Antibody swaps against a rhodanese-like protein

The target was a rhodanese-like domain-containing protein from Methylococcales: MRRTNFLKAIWTVLLLAGLFTPCAGAEYKELSPTELMNVNTSTTLIVDIRRPDEWSKEGLIAHSHRLTFFNAQGHFDLPNWLSKLTQLKKTKDTAIILVCASGNRSKIVAELLSTKLTMKNISHLKGGIKSWKQQGHLTTTPDSKL

The starting antibody Fv, with heavy (HC) and light (LC) chains each numbered sequentially, was: VH: QVQLVQSGAEVKKPGSSVKVSCKASGGTFSKLLISWVRQAPGQGLEWMGWILPSLDATNYAQKFQGRVIITADESSNTAYMELNSLKSEDTAVYYCAKIFFTVGSGGTFSFGHALDIWGQGTMVTVSS VL: DIVLTQTPLSLPVSLGDQASISCRSSQSLLHSNGNTYLHWYLQKPGQSPKLLIYKVSNRFSGVPDRFSGSGSGTDFTLKISRVEAEDLGVYFCSQLDDGLDITFGAGTKLELK

Folding the sequences together gives this model.
């Protein structure tokens, strides 16, 4: 409930800021699967924000880091999620690409990080894993040697 | 054992700006979440915003949105809070403070969400 | 938008008294992960605030066991079993909502009668 109101407030702020001031903080990029194929994974962090059951079912894009944002009830814990992200990010300039199943969750999180938290170099995969697979690109199964 | 040391007291005229510094020693500066809190004379605590330098992430209290700029310089291990368009009601002690961590099993960090280490405070007086 | 309401605003005591300070939140502070991010600080005269209790009931390192915190949902209490001179000052409750905003109660001044 609080998280839902939080997201609505973010949308409202974006509209008002765009009307009265140039909004430099509302810049995240939507990437196509072709653009994602060409990223340099030594300078870019691919973060799959889906749940573990979704990773098992649909697989992961190569070099993805698994970091669930929304639980099954749609809740999240931003400070703890950011804490885990700091352990993955090599430099403050490392680009971040968010990935989810269809692009909807990753778009919401991209807007949160770039606009509310003013982070730079934020992108997400338009159309998510679904679009990735539709264009013939491969996914890998998570390591589950058990 | 992180320590936070702030810049000295400042006297400012209405309409001007102030930039307060907070130098961290100990710990890994880029992974500290640094918060700014102010206290007007005889009043309570008021949160202004925070920065997480490793992500270049900032979050501002709505009251200060558009007037406060929080930045960090990793080369000097220093966070800054700049407050613009000063008014007499901005006369206060300005504190920096860091978020408390706990380290989970397997070496993962978890924020405790509390402010465990505070700077000594910086008095900013706004008078004509 | 979370408001923390502390009562009383002033609490006169004699040394050795038990003291109890209330913090009430305008919304439940129970997170879906089971944690409640409600904290207590003490600001002694002329000093910066210091953390006493985090996540409702956990004493921070070096805090004497005469301090205890309790509560859930919207209602929280800090208790001091035997007030000592070094306990005098202003007590603040605080919360961090979903990682966006920090809020403080108005404070409770613990002072000698």
């Amino acid at each position: 409930m609080r998280r839902t109101n939080f997201l609505k407030a973010i949308w409202t702020v974006l509209l008002l800021a765009g009307l009265f001031t140039p909004c430099a903080g509302a810049e995240y990029k939507e990437l196509s699967p072709t653009e994602l194929m060409n990223v340099n994974t030594s300078t870019t962090l691919i973060v799959d924000i889906r749940r573990p059951d979704e990773w098992s079912k649909e697989g992961l894009i190569a070099h993805s880091h698994r970091l669930t944002f929304f639980n099954a009830q749609g809740h999240f814990d931003l400070p703890n999620w950011l804490s885990k992200l700091t352990q993955l990010k090599k430099t403050k300039d490392t680009a971040i690409i968010l990935v989810c199943a269809s692009g909807n969750r990753s778009k919401i999180v991209a807007e949160l990080l770039s606009t509310k938290l003013t982070m730079k170099n934020i992108s997400h995969l338009k159309g998510g894993i679904k679009s990735w697979k539709q264009q013939g690109h491969l996914t890998t199964t998570p390591d589950s040697k058990l | 054992q992180v320590q936070l040391v702030q810049s000295g007291a400042e006297v400012k005229k209405p309409g001007s700006s102030v930039k307060v510094s907070c130098k961290a020693s100990g710990g890994t500066f880029s992974k500290l979440l640094i918060s700014w809190v102010r206290q007007a004379p005889g009043q309570g605590l008021e949160w202004m915003g925070w920065i997480l330098p490793s992500l270049d992430a900032t979050n501002y209290a709505q009251k200060f949105q558009g007037r406060v700029i929080i930045t960090a310089d990793e080369s000097s291990n220093t966070a800054y809070m700049e407050l613009n368009s000063l008014k007499s009601e901005d006369t206060a002690v300005y504190y920096c403070a860091k978020i408390f961590f706990t380290v989970g099993s397997g070496g993962t960090f978890s924020f405790g969400h509390a402010l465990d280490i505070w700077g000594q405070g910086t008095m900013v007086t706004v008078s004509s | 938008d979370i408001v923390l309401t502390q009562t009383p605003l002033s609490l006169p005591v004699s040394l050795g008294d038990q003291a109890s300070i209330s913090c009430r939140s305008s919304q439940s502070l129970l997170h879906s992960n089971g944690n409640t991010y409600l904290h207590w600080y003490l600001q002694k005269p002329g000093q910066s605030p210091k953390l006493l209790i985090y996540k409702v009931s956990n004493r921070f390192s070096g805090v004497p066991d005469r301090f205890s915190g309790s509560g859930s949902g919207t209602d929280f209490t800090l208790k001091i079993s035997r007030v000592e001179a070094e306990d005098l000052g202003v007590y603040f409750c605080s919360q961090l909502d979903d990682g966006l905003d920090i809020t403080f109660g108005a404070g409770t001044k613990l002072e000698l009668k």

All structures and binding effects here were computed, not measured.

The first mutant, with asparagine in place of HC Leu55 and serine in place of HC Phe111, was predicted to bind more weakly than the template, the best design so far. In CDR-H2, the leucine had nestled against target Leu82, Leu85, Thr86, Lys89 and Met119. Asparagine hydrogen-bonded to Thr86 and Lys89 but let go of both leucines, while serine in CDR-H3 gave up packing on target Pro79 and Ser83. The new bonds apparently did not repay the lost packing.

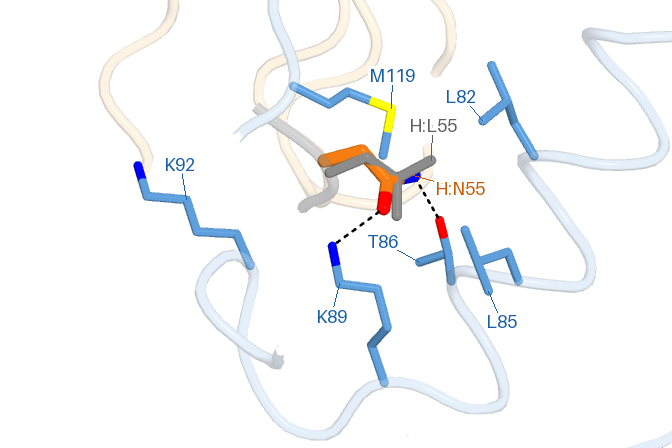
Asparagine in place of HC Leu55 near target Leu82, Thr86 and Lys89, with the old side chain gray, the new one orange and target residues blue. The close-ups each come from a single predicted structure, whose polar contacts are dashed; the text follows the consensus of the predictions, so the two can differ.

A mutant with glutamate in place of HC Thr58, histidine in place of HC Phe109 and aspartate in place of LC Gln27 was expected to keep roughly the template's affinity. Glutamate preserved the hydrogen bonds to target Leu117 and Thr118, the former being between backbones. Histidine lost a backbone bond to target Ser83, and LC position 27 stayed out of steady contact.

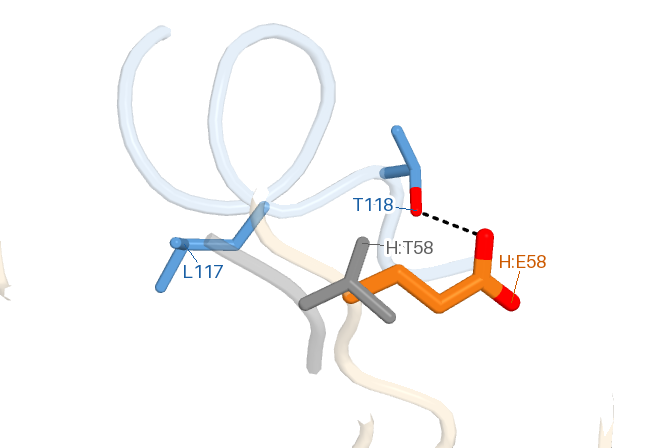
Glutamate in place of HC Thr58, beside target Leu117 and Thr118.

For tyrosine in place of HC Lys31 and isoleucine in place of both HC Trp50 and HC Ala57, the prediction was weaker binding. The tyrosine reached target Thr86, and HC Ile57 spread from target Met119 onto Leu82 and Leu117. However, HC Ile50 lost the tryptophan's contact with Leu117, and removing that broad ring may have outweighed the gains.

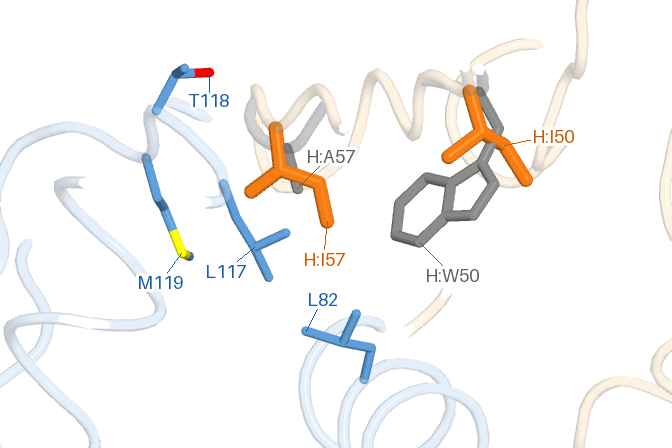
Isoleucine in place of HC Ala57 and HC Trp50, with target Leu82, Leu117 and Met119.

Introducing serine in place of LC Tyr37 and asparagine in place of LC Asp98 left the modelled affinity about unchanged. Serine dropped a hydrogen bond to target Asp77, while asparagine settled against target Phe76, which the aspartate had only grazed. The effects may have cancelled, or both been small.

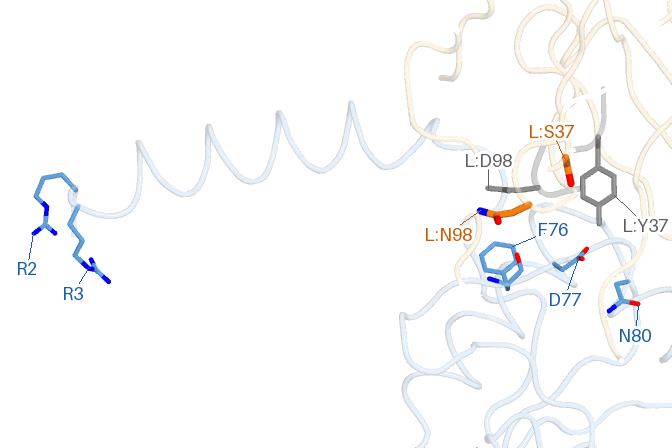
Asparagine in place of LC Asp98 and serine in place of LC Tyr37, with target Phe76 and Asp77.

With proline in place of HC Phe109, predicted binding improved, and this mutant became the template. The contacts did not explain it: the backbone bond to target Ser83 persisted, and LC Ser32 even lost its hydrogen bond to target His75. Proline restricts the backbone, so it may have steadied CDR-H3 in a way the earlier histidine could not.

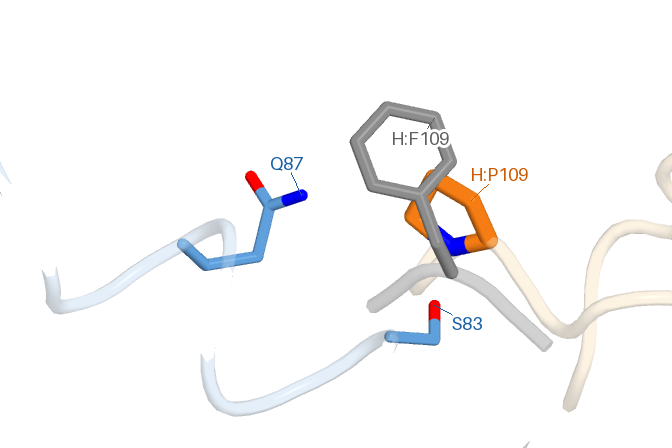
Proline in place of HC Phe109, near target Ser83 and Gln87.

For valine in place of HC Asn59 and tyrosine in place of LC Leu100, the computed change in affinity was a decrease. Valine still touched target Leu117 but could not keep the asparagine's hydrogen bond to target Lys116. Tyrosine kept target Leu78 and traded Pro79 for Phe6 and Lys116. That lysine also lost its salt bridge to LC Asp101, so depriving it of polar partners was a plausible cost.

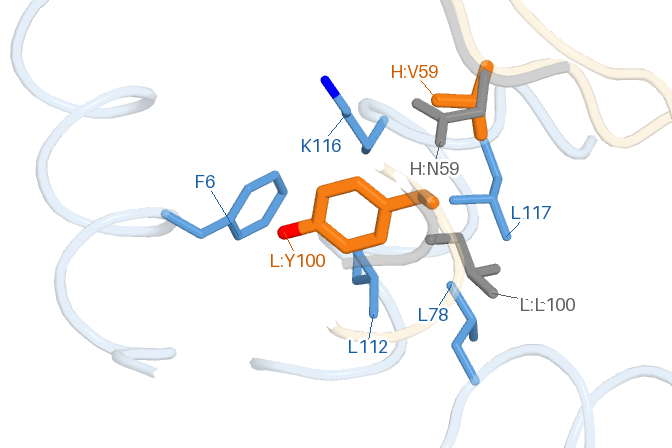
Tyrosine in place of LC Leu100 and valine in place of HC Asn59, near target Leu78, Lys116 and Leu117, with the old binder laid onto the new pose.

Against the template, asparagine in place of HC Ala57 was predicted to be far weaker. The alanine had rested on target Met119, and the mutant could not be placed reliably, leaving its contacts unknown. Since the bulkier isoleucine had still docked earlier, albeit in a losing mutant, I suspected polarity more than size.

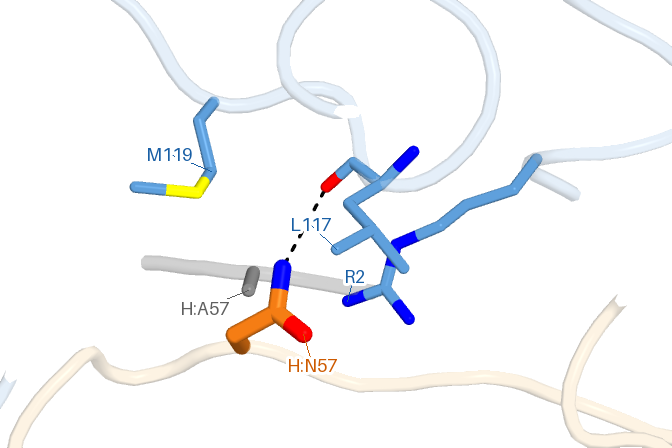
Asparagine in place of HC Ala57, with target Leu117 and Met119.

The mutant with tyrosine in place of HC Val103 was expected to bind about as tightly as the template. Neither side chain made lasting contact with the target, which fitted that result.

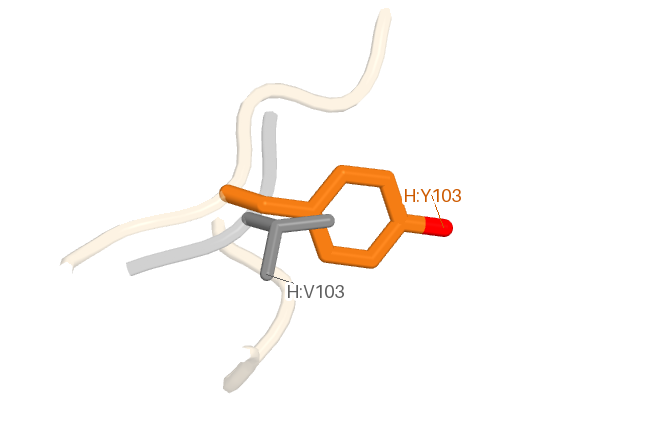
Tyrosine in place of HC Val103, with the old binder laid onto the new pose and no target residue near enough to draw.

Lysine in place of HC Trp50, with isoleucine in place of both LC Asp98 and LC Leu100, was predicted to weaken binding greatly. The tryptophan had covered target Leu117, and the two CDR-L3 residues had met target Phe76, Leu78 and Pro79. No trustworthy model of the complex emerged. A charge beside Leu117 was a reasonable suspect, but the swaps could not be separated.

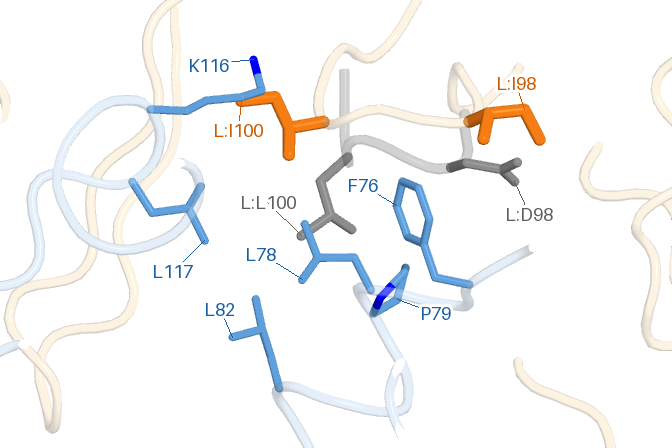
Isoleucine in place of LC Asp98 and LC Leu100, laid onto the earlier pose near target Phe76, Leu78 and Pro79.

Putting phenylalanine in place of HC Leu55 decreased the computed affinity. The ring kept most of the leucine's partners and reached target Ile96, but lost Leu82. New polar contacts elsewhere, including a salt bridge from HC Asp56 to target Lys92, did not rescue it. The site seemed to reward leucine's shape as well as its hydrophobicity.

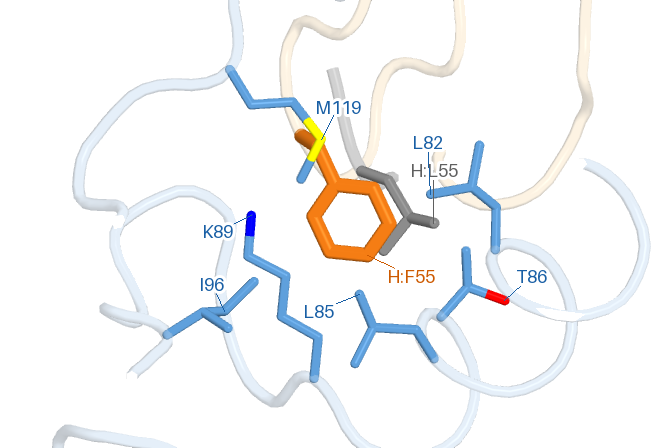
Phenylalanine in place of HC Leu55, among target Leu82, Leu85, Ile96 and Met119.

With valine in place of HC Asn59 and proline in place of HC Ser110, modelled binding deteriorated. The hydrogen bond to target Lys116 vanished again, proline lost the serine's faint touch on target Asn80 and Ser83, and the antibody shifted on the target. Two losses sharing this valine pointed to the asparagine's value, although that swap was never made alone.

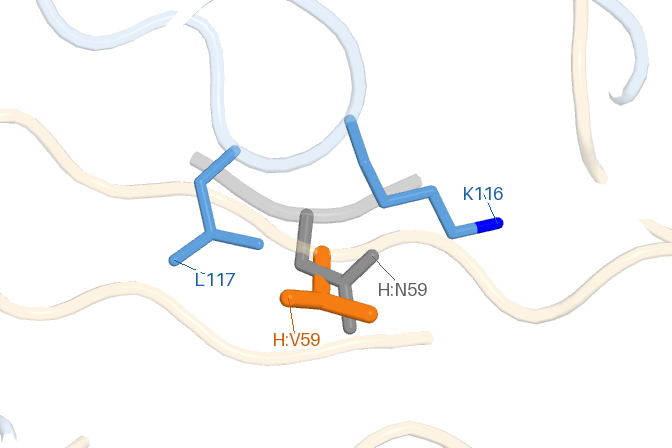
Valine in place of HC Asn59, beside target Lys116 and Leu117.

For tyrosine in place of HC Val103, arginine in place of HC His113 and phenylalanine in place of LC Gly99, the predicted change in affinity was an increase, and all three entered the template. Arginine kept the histidine's packing on target Pro79 and added a salt bridge to Asp77. Where glycine had hardly reached the target, phenylalanine lay against its hydrophobic Leu14, Phe76 and Leu112. The tyrosine still lacked steady contact and had been neutral alone, so the gain probably came from one or both of the others.

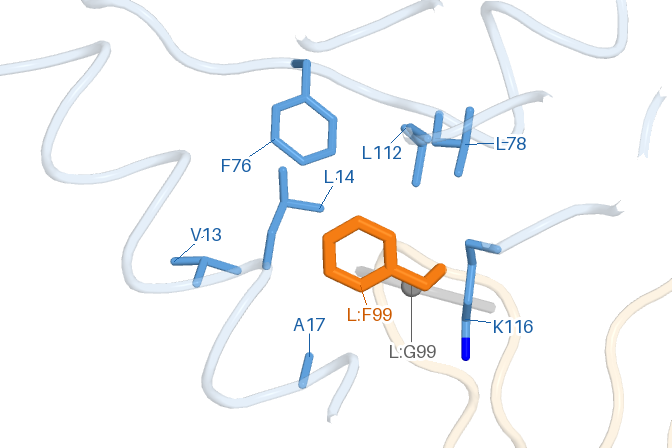
Phenylalanine in place of LC Gly99, near target Leu14, Phe76 and Leu112, with the old binder laid onto the new pose.

Compared with that template, asparagine in place of HC Phe100 plus leucine in place of LC Asp98 gave stronger predicted binding, and both were carried forward. Leucine offered target Phe76 a nonpolar surface where a carboxylate had only brushed it. HC position 100 had no steady contact either way, but nearby HC Phe101 gained target Ser83 as HC Phe111 released Ser83 and Pro79. The leucine, a resettling of CDR-H3, or both could have helped.

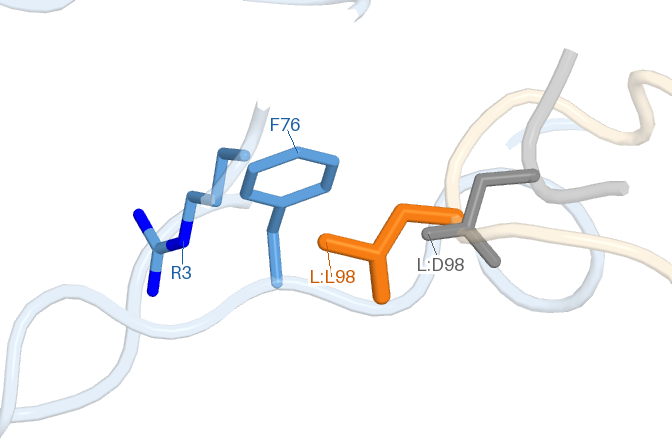
Leucine in place of LC Asp98, with target Arg3 and Phe76.

A mutant with isoleucine in place of HC Leu55, tyrosine in place of HC Phe101 and tryptophan in place of LC Leu98 was expected to lose affinity. Isoleucine and tryptophan kept their predecessors' partners, whereas tyrosine held target Ser83 but lost Pro79 and Leu82. Its hydroxyl may have suited that nonpolar patch poorly, though subtler misfits at the other positions remained possible.

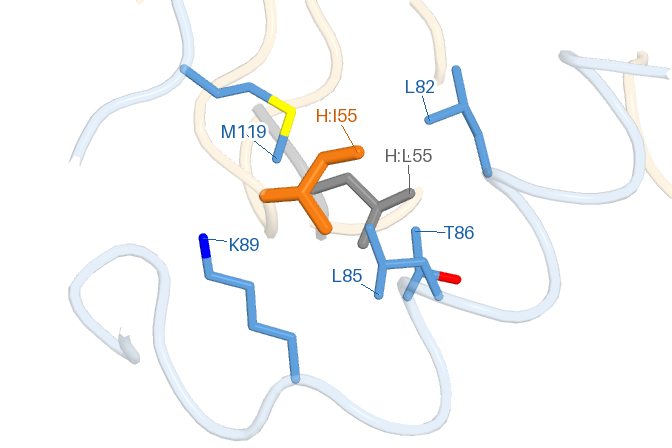
Isoleucine in place of HC Leu55, among target Leu82, Leu85, Thr86 and Met119.

The best design therefore carried HC Asn100, Tyr103, Pro109 and Arg113 with LC Leu98 and Phe99. It was predicted to bind far better than the start, with a confidently modelled interface. Its sequence was: VH: QVQLVQSGAEVKKPGSSVKVSCKASGGTFSKLLISWVRQAPGQGLEWMGWILPSLDATNYAQKFQGRVIITADESSNTAYMELNSLKSEDTAVYYCAKINFTYGSGGTPSFGRALDIWGQGTMVTVSS VL: DIVLTQTPLSLPVSLGDQASISCRSSQSLLHSNGNTYLHWYLQKPGQSPKLLIYKVSNRFSGVPDRFSGSGSGTDFTLKISRVEAEDLGVYFCSQLDLFLDITFGAGTKLELK

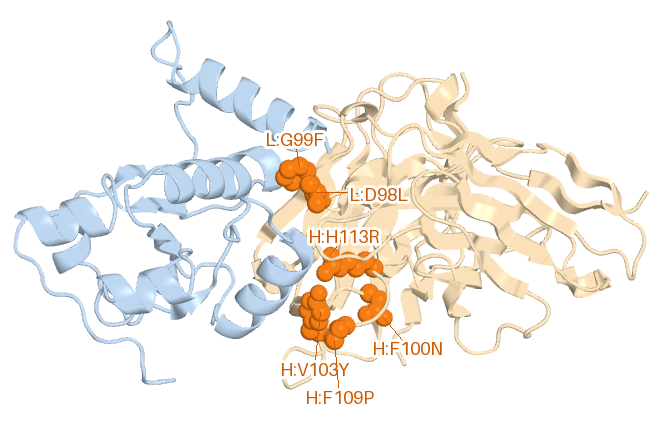
The final complex, with the target pale blue, the binder pale orange and side chains that differ from the start as orange spheres.

Overall, the predictions favored well-fitted nonpolar side chains on the target's hydrophobic surface: HC Leu55 against Leu82, Leu85 and Met119, small HC Ala57 on Met119, HC Trp50 on Leu117, and HC Phe101 across Pro79 and Leu82. LC Leu98 and Phe99 extended that cover around target Phe76. They also favored polar partners for the target's charges, with HC Arg113 and LC Asn33 at Asp77, and HC Asn59 and LC Asp101 at Lys116. HC Pro109 helped on its own, perhaps through loop shape. The predictions argued against asparagine at HC 57, phenylalanine at HC 55 and, less certainly because the swaps came in groups, other replacements of HC Leu55, Trp50, Asn59 or Phe101, or of LC Leu100.